The target was carnitinyl-CoA dehydratase from Pseudomonadota. The site lay mostly on its loops, mixing nonpolar and charged side chains with accessible backbone groups.

Target sequence: MNGSPLLTMDGAVATITLQRPDKANRLTPDDLATLYAHIATVNALAEVLVLRLQSGGKYFCSGFDIGKIGDRLAIGFGTLVDALELARPVTIAVIHGGLYGGAVDLALACDFRIGVTGGDMFNPAARLGLHYYATGLQRYVERIGLDAAKRLYLTAERIDATEMHRIGYLTQLVEPGDLAMAAAKLTTTLAGMAPIALLGMKKNLNRIARGTADATEIARDCNAARESADLQEGRAAWAEKRAPKFSGR

Starting minibinder, 65 residues in three helices: MKEDIERAINSAVSLLPIDDEPLLRDALSQAKRLRKEAKAKGLDSLVDLIEDFMDEFEEKIEKMR

Predicted complex (target, then binder):
Amino acid sequence: MNGSPLLTMDGAVATITLQRPDKANRLTPDDLATLYAHIATVNALAEVLVLRLQSGGKYFCSGFDIGKIGDRLAIGFGTLVDALELARPVTIAVIHGGLYGGAVDLALACDFRIGVTGGDMFNPAARLGLHYYATGLQRYVERIGLDAAKRLYLTAERIDATEMHRIGYLTQLVEPGDLAMAAAKLTTTLAGMAPIALLGMKKNLNRIARGTADATEIARDCNAARESADLQEGRAAWAEKRAPKFSGR
Amino acid sequence: MKEDIERAINSAVSLLPIDDEPLLRDALSQAKRLRKEAKAKGLDSLVDLIEDFMDEFEEKIEKMR
């Protein structure tokens, strides 16, 4: 069976599925390159508004396996995680189980993380004397705040799904039997939004959090939405008490 | 490149607290492979680090019996 990450499409929704469940969905060097290419494919498909990251088996993902020491990776792990953060569509990690090592940062790069009771996370870096990479540290501070980031990185403690939700790592926590419905509900909600406003705001919020926002670019995105046909459709649908039919223009 | 090796070691070691013997044996197998390659490349500090983790994996697996 081919364990390469699978990309599937259904209208405005793309889904990447990790396919090594008997290895806790660890990522090989070839998987990094495949995932990077999948993200590039999805970025080029303007009709895609939502990208879901999911897997199967007992665990969500256990991070990265380098293959051979000394071989140069076509795509480094940090480069992949950065690419996921910068993805054009809105991203959802569907976290059906525990996640470990670098997988903690991979899922953190998504816009939303829906987890389940019974899941957990563990990243031992400081116990090993390993200093984490710059963009990984930035993401923790941006997404869960300085104090939670210090706690997780400096104590290297394992935390369960309740605590993951309490500190803001999980954007939503559900029972395992409710995960598919919760993911579908969020997906449907996001896919029903006006694309210019949705994607522009996702991009600009990330840049504001990173300290790289450009006021001129935000103004251009605001003007594009203001002048769009979708703004007119949104107003009409609201007045007519119907669901809007956005075109992305 | 060294950051990618560190991430791989971090990922393997992150499995130590998980009570799943087949997964721990797979992680130990990965550590053995990495040690062999590190030895072949003369990376003595990395070999020592990997061997410490192998001992912890073996101890964990033994405790699960």

Each candidate carried mutations in the binder and was compared with the baseline, the best design up to that point. All structures and outcomes here were computational predictions, untested by experiment.

## Candidate 1

With glutamate 6 to glutamine and valine 13 to alanine, the binder was predicted to perform far better than the starting baseline. Both mutations, in helix 1, were carried forward. Gln6 kept its predecessor's contact with target Leu130 and added hydrogen bonds to the backbone of target Leu128 and Gly129, which an amide can donate and a carboxylate cannot. Ala13 still touched target Pro124 but no longer Leu128, and the pose shifted.

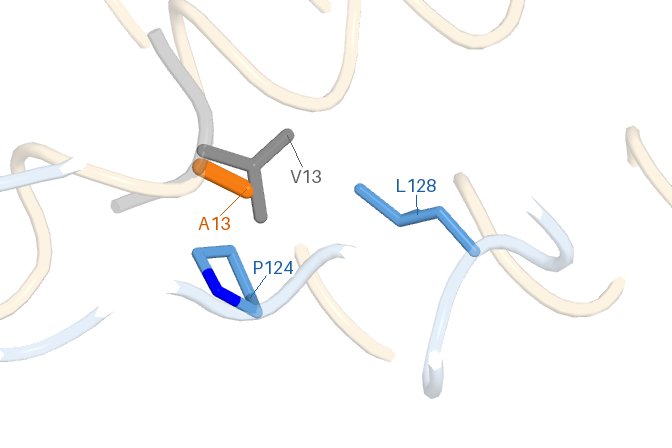
Valine 13 to alanine near target Pro124 and Leu128, with the old side chain gray, the new one orange and target residues blue. Here and below, any dashes link polar atoms that lie close in one sampled model; the description keeps to bonds found in a majority of the models.

## Candidate 2

For leucine 34 to glutamate with phenylalanine 53 to tryptophan, predicted affinity declined. Position 34, in helix 2, only grazed target Ile69 either way. In helix 3, Trp53 added target Phe122 to existing contacts with Pro124, Arg127 and Leu128. The contacts did not explain the decline.

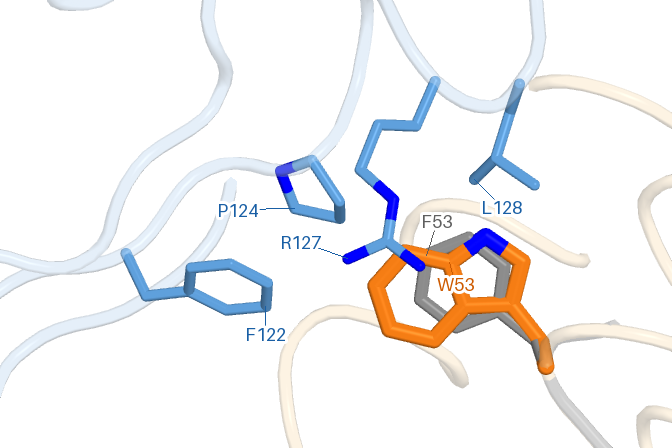
Phenylalanine 53 to tryptophan with target Phe122, Pro124, Arg127 and Leu128.

## Candidate 3

Aspartate 19 to tryptophan and aspartate 26 to serine greatly weakened predicted binding. No reliable pose emerged. The backbone of binder Asp19, in a loop, had hydrogen-bonded to target Tyr59, while binder Asp26 had formed a salt bridge with target Lys23. Removing acids beside this basic patch may have been costly.

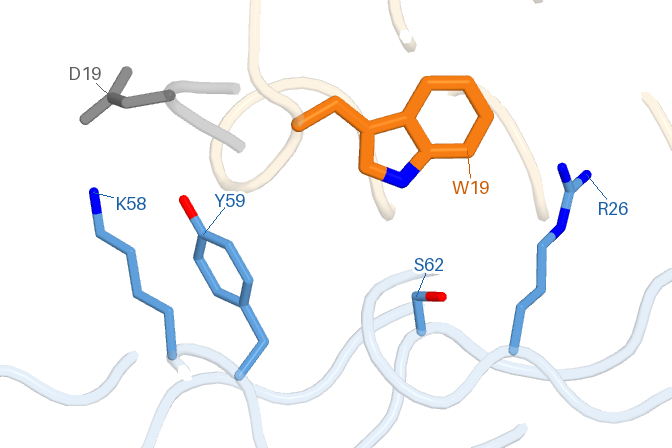
Aspartate 19 to tryptophan, laid onto the baseline pose, with target Arg26, Lys58, Tyr59 and Ser62.

## Candidate 4

Serine 11 to phenylalanine, alanine 13 to tryptophan and proline 17 to arginine, modeled together, appeared to impair binding. Phe11 exchanged hydrogen bonds with target Arg26 and the Phe64 backbone for packing, and Trp13 reached target Arg127 and Leu128. Arg17, in the loop, paired with target Asp120 but sat near the like-charged Arg158, which perhaps offset that gain.

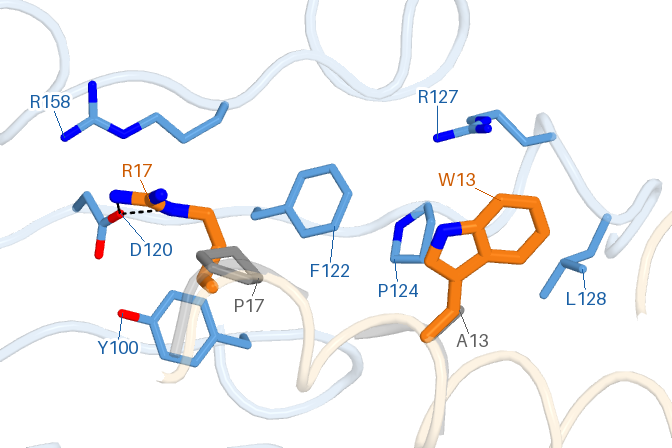
Proline 17 to arginine and alanine 13 to tryptophan with target Asp120, Pro124, Arg127, Leu128 and Arg158.

## Candidate 5

Benchmarked against the baseline, serine 11 to threonine with alanine 13 to valine ranked far lower for predicted binding. Thr11 kept the hydrogen bond to the target Phe64 backbone but lost the one to Arg26. Val13 touched target Leu128 again. Together with candidates 1 and 4, this suggested that both positions suited small side chains.

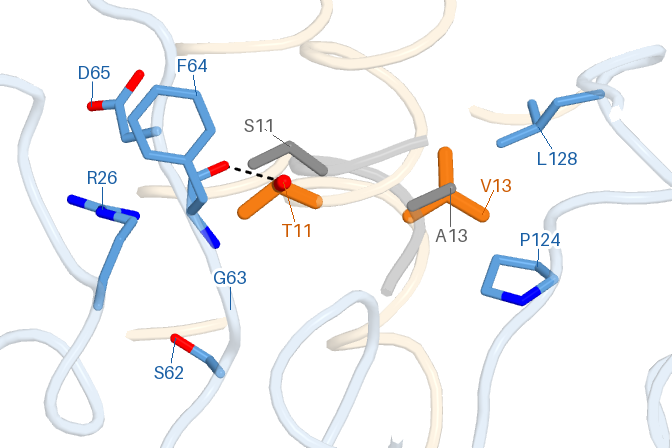
Serine 11 to threonine and alanine 13 to valine with target Arg26, Phe64, Pro124 and Leu128.

## Candidate 6

Carrying isoleucine 5 to leucine, asparagine 10 to phenylalanine and phenylalanine 53 to isoleucine, the binder was predicted to perform on a par with the baseline, which stayed. Leu5 packed more fully against target Ile69. Phe10 gave up hydrogen bonds to target Asn123 and Ala125 but extended its packing to Gly101. Ile53 retained only target Leu128. Gains and losses may have canceled.

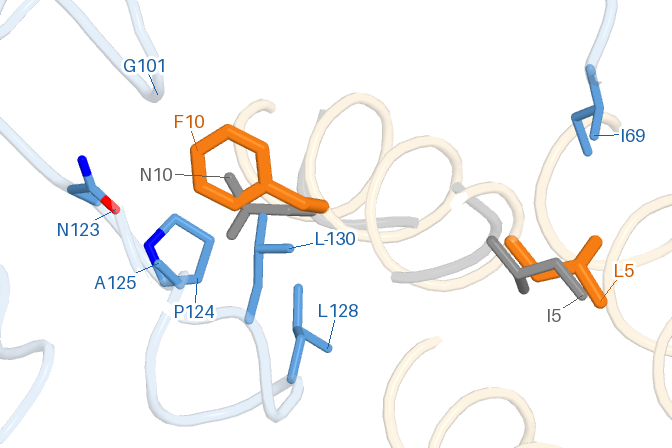
Asparagine 10 to phenylalanine and isoleucine 5 to leucine with target Ile69, Gly101, Asn123 and Ala125.

## Candidate 7

With alanine 8 to isoleucine and glutamine 30 to methionine, predicted affinity was severely compromised. The complex could not be modeled with confidence. Binder Ala8 had rested on target Ile69, where a branched residue might not fit, and methionine could not replace the hydrogen bond from binder Gln30 to target Arg26.

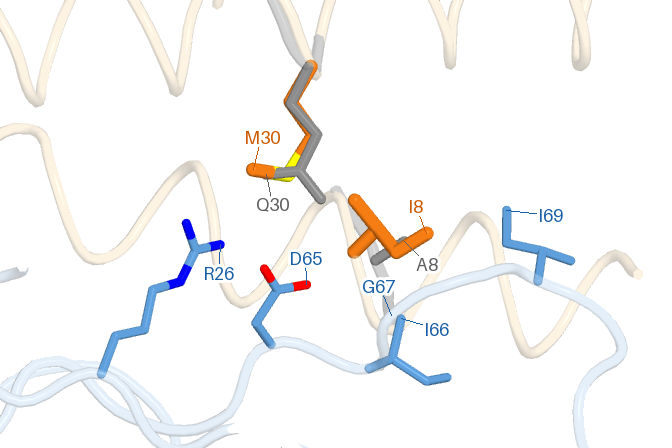
Glutamine 30 to methionine and alanine 8 to isoleucine, laid onto the baseline pose, with target Arg26, Asp65 and Ile69.

## Candidate 8

Arginine 7, asparagine 10 and leucine 34, each changed to phenylalanine, left predicted binding about the same and were not adopted. Phe7 kept target Ile66 and exchanged Leu130 for Phe64. Phe10 again traded hydrogen bonds for packing, now reaching target Tyr132, and Phe34 settled against target Ile69. Binder Asp26, however, lost its salt bridge to target Lys23.

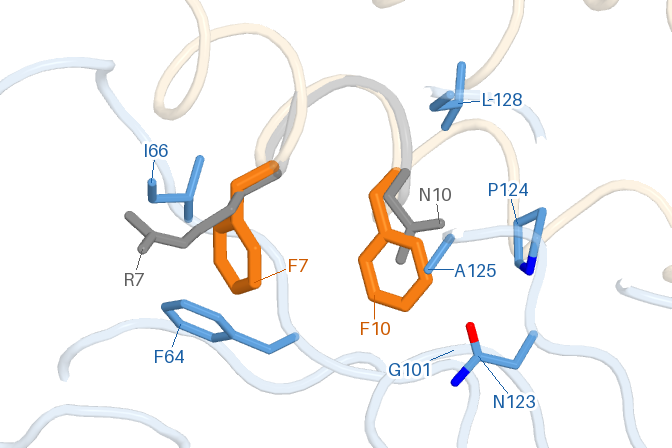
Asparagine 10 and arginine 7, each changed to phenylalanine, with target Phe64, Ile66, Gly101 and Asn123.

## Candidate 9

Modeling proline 17 to lysine with leucine 49 to aspartate indicated greatly impaired binding. Lys17 lost target Tyr100 and Arg158 and approached the positive Arg127, probably an unfavorable pairing. Asp49, in helix 3, lost leucine's contact with target Leu128. The pose moved, and binder Gln6 lost its hydrogen bonds.

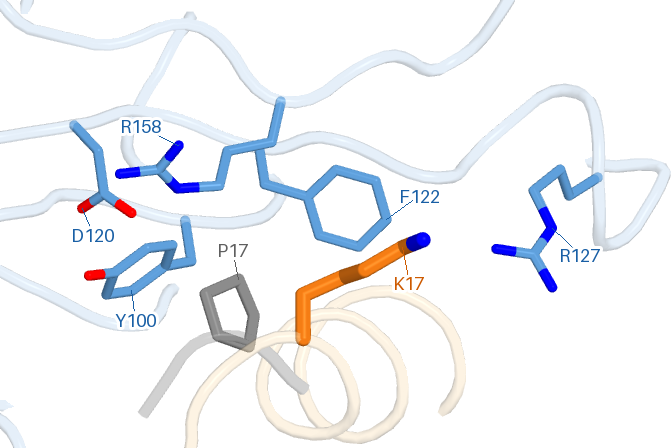
Proline 17 to lysine with target Tyr100, Phe122, Arg127 and Arg158.

## Candidate 10

The variant with glutamate 3 to isoleucine, leucine 16 to valine and leucine 34 to isoleucine ranked far below the baseline for predicted binding. Ile3 lost a faint contact with target Leu130, Val16 gained packing on target Tyr100 and Phe122, and Ile34 still only brushed target Ile69. Binder Ser11 lost its hydrogen bond to target Arg26, but the contacts hardly explained so large a drop.

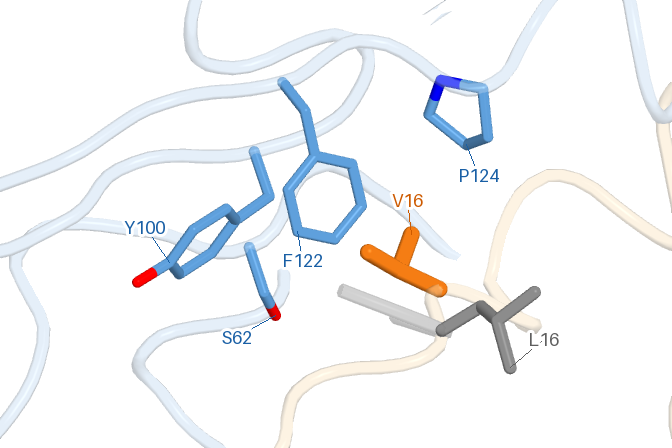
Leucine 16 to valine, with the old binder laid onto the new pose, near target Tyr100 and Phe122.

## Candidate 11

With leucine 16 to aspartate, isoleucine 18 to methionine and leucine 34 to glutamine, the binder was predicted to perform far worse than the baseline. No dependable pose was found. Binder Ile18 had packed against target Tyr59 and Tyr100, while Leu16 and Leu34 had lightly touched target Phe122 and Ile69, respectively. A charge beside an aromatic ring was one plausible liability.

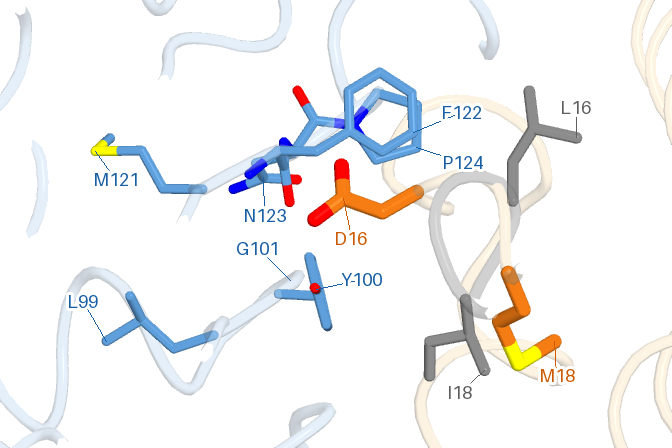
Isoleucine 18 to methionine and leucine 16 to aspartate, laid onto the baseline pose, with target Tyr100 and Phe122.

## Candidate 12

For asparagine 10 to phenylalanine, glutamine 30 to glutamate and leucine 49 to glycine, predicted affinity improved. All three entered the baseline. Phe10 packed on target Gly101, Asn123 through Ala125, Leu130 and Tyr132. Glu30 turned a hydrogen bond with target Arg26 into a salt bridge, despite lying near the negative Asp65. Gly49 kept only faint contact with target Arg127 and Leu128. Since Phe10 had also appeared in two neutral candidates, its partners probably mattered.

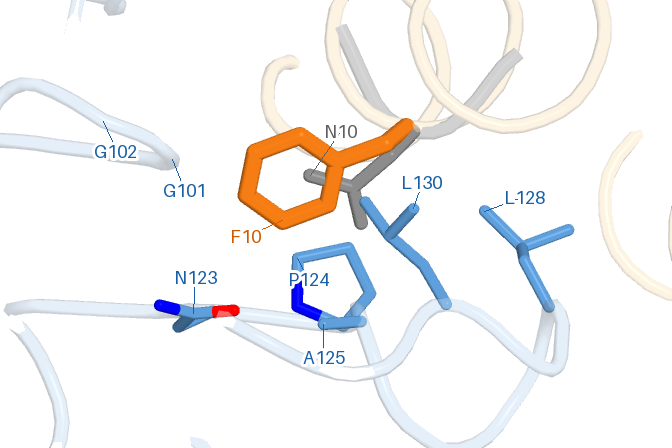
Asparagine 10 to phenylalanine with target Gly101, Asn123, Pro124, Ala125 and Leu130.

## Candidate 13

Proline 17 to phenylalanine and arginine 35 to histidine left predicted binding essentially unchanged, and the baseline stood. Phe17 kept target Phe122 and Arg158 but lost Tyr100, while position 35 made no lasting target contact either way. Position 17 seemed to tolerate an uncharged ring better than a positive side chain.

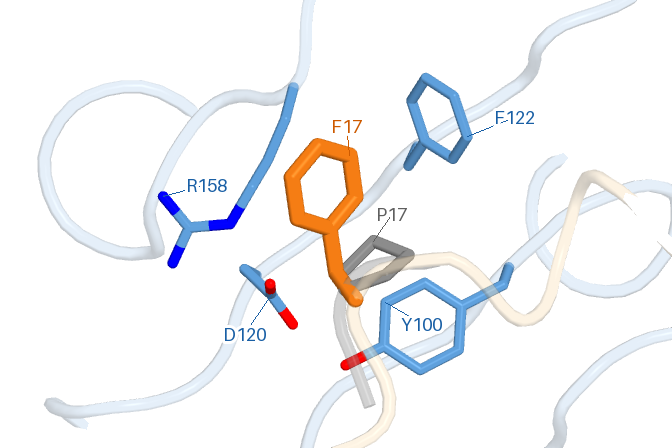
Proline 17 to phenylalanine with target Tyr100, Phe122 and Arg158.

## Candidate 14

Leucine 15 to glutamine with leucine 34 to tyrosine appeared, in the model, to enhance binding. Both were kept. Gln15 still packed on target Arg26, and its amide added hydrogen bonds to the side chain and backbone of target Ser62. Tyr34 rested against target Ile69, which leucine had only skimmed. Either could have supplied the gain.

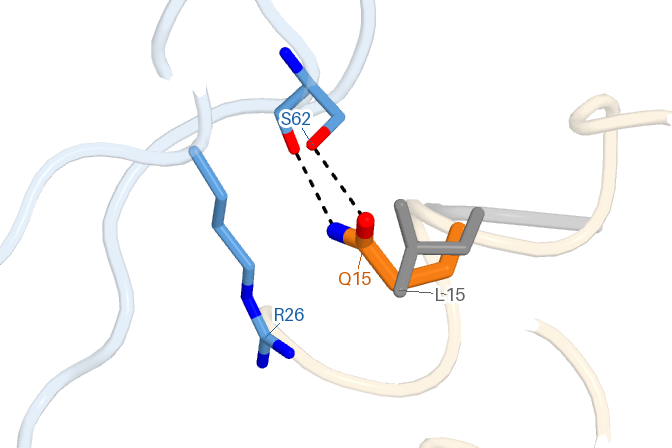
Leucine 15 to glutamine with target Arg26 and Ser62.

## Candidate 15

Against the baseline, phenylalanine 10 to leucine with phenylalanine 53 to tyrosine ranked far lower for predicted binding. Both positions were left touching only target Leu128, giving up their packing around Pro124. Binder Gln6 also lost its hydrogen bonds. Leucine may have been too small to replace the ring, though the tyrosine's effect could not be separated.

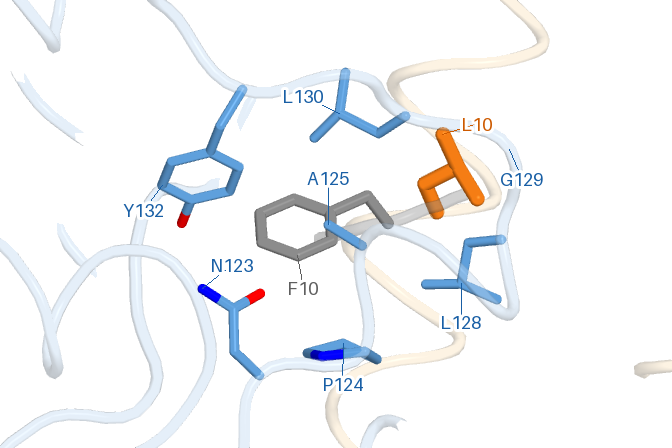
Phenylalanine 10 to leucine with target Asn123, Pro124, Leu128, Leu130 and Tyr132.

## What the predictions favored

Candidate 14 was the best overall, predicted to bind far better than the starting design.

Its sequence: MKEDIQRAIFSAASQLPIDDEPLLRDALSEAKRYRKEAKAKGLDSLVDGIEDFMDEFEEKIEKMR

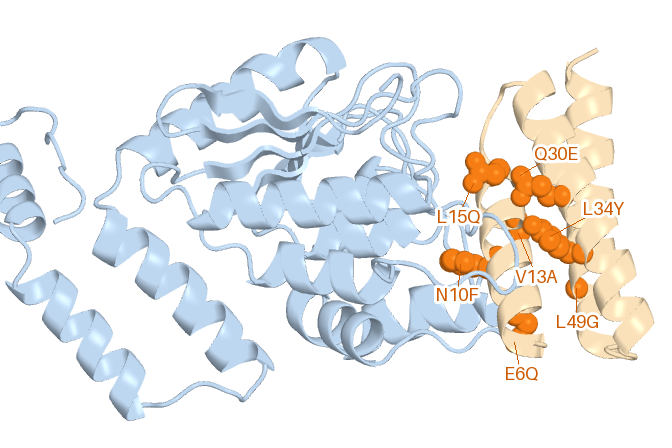
The final complex, with the target pale blue, the binder pale orange and side chains that differ from the start as orange spheres.

Because mutations always came in groups, individual preferences remained inferences. Helix 1 carried much of the interface. There the predictions favored Phe10 against the target loop around Pro124, small residues at binder positions 8, 11 and 13, and glutamines at 6 and 15 to hydrogen-bond with target backbone. Binder Ser11 and Glu30 supplied polar partners for target Arg26. Binder Pro17, Ile18, Tyr34 and Phe53 provided packing, chiefly on target Phe122, Tyr100, Ile69 and Pro124, respectively.

The predictions disfavored candidates with added bulk at binder positions 8, 11 or 13, positive charge at 17, acids at 16, 34 or 49, or loss of the aspartates at 19 and 26.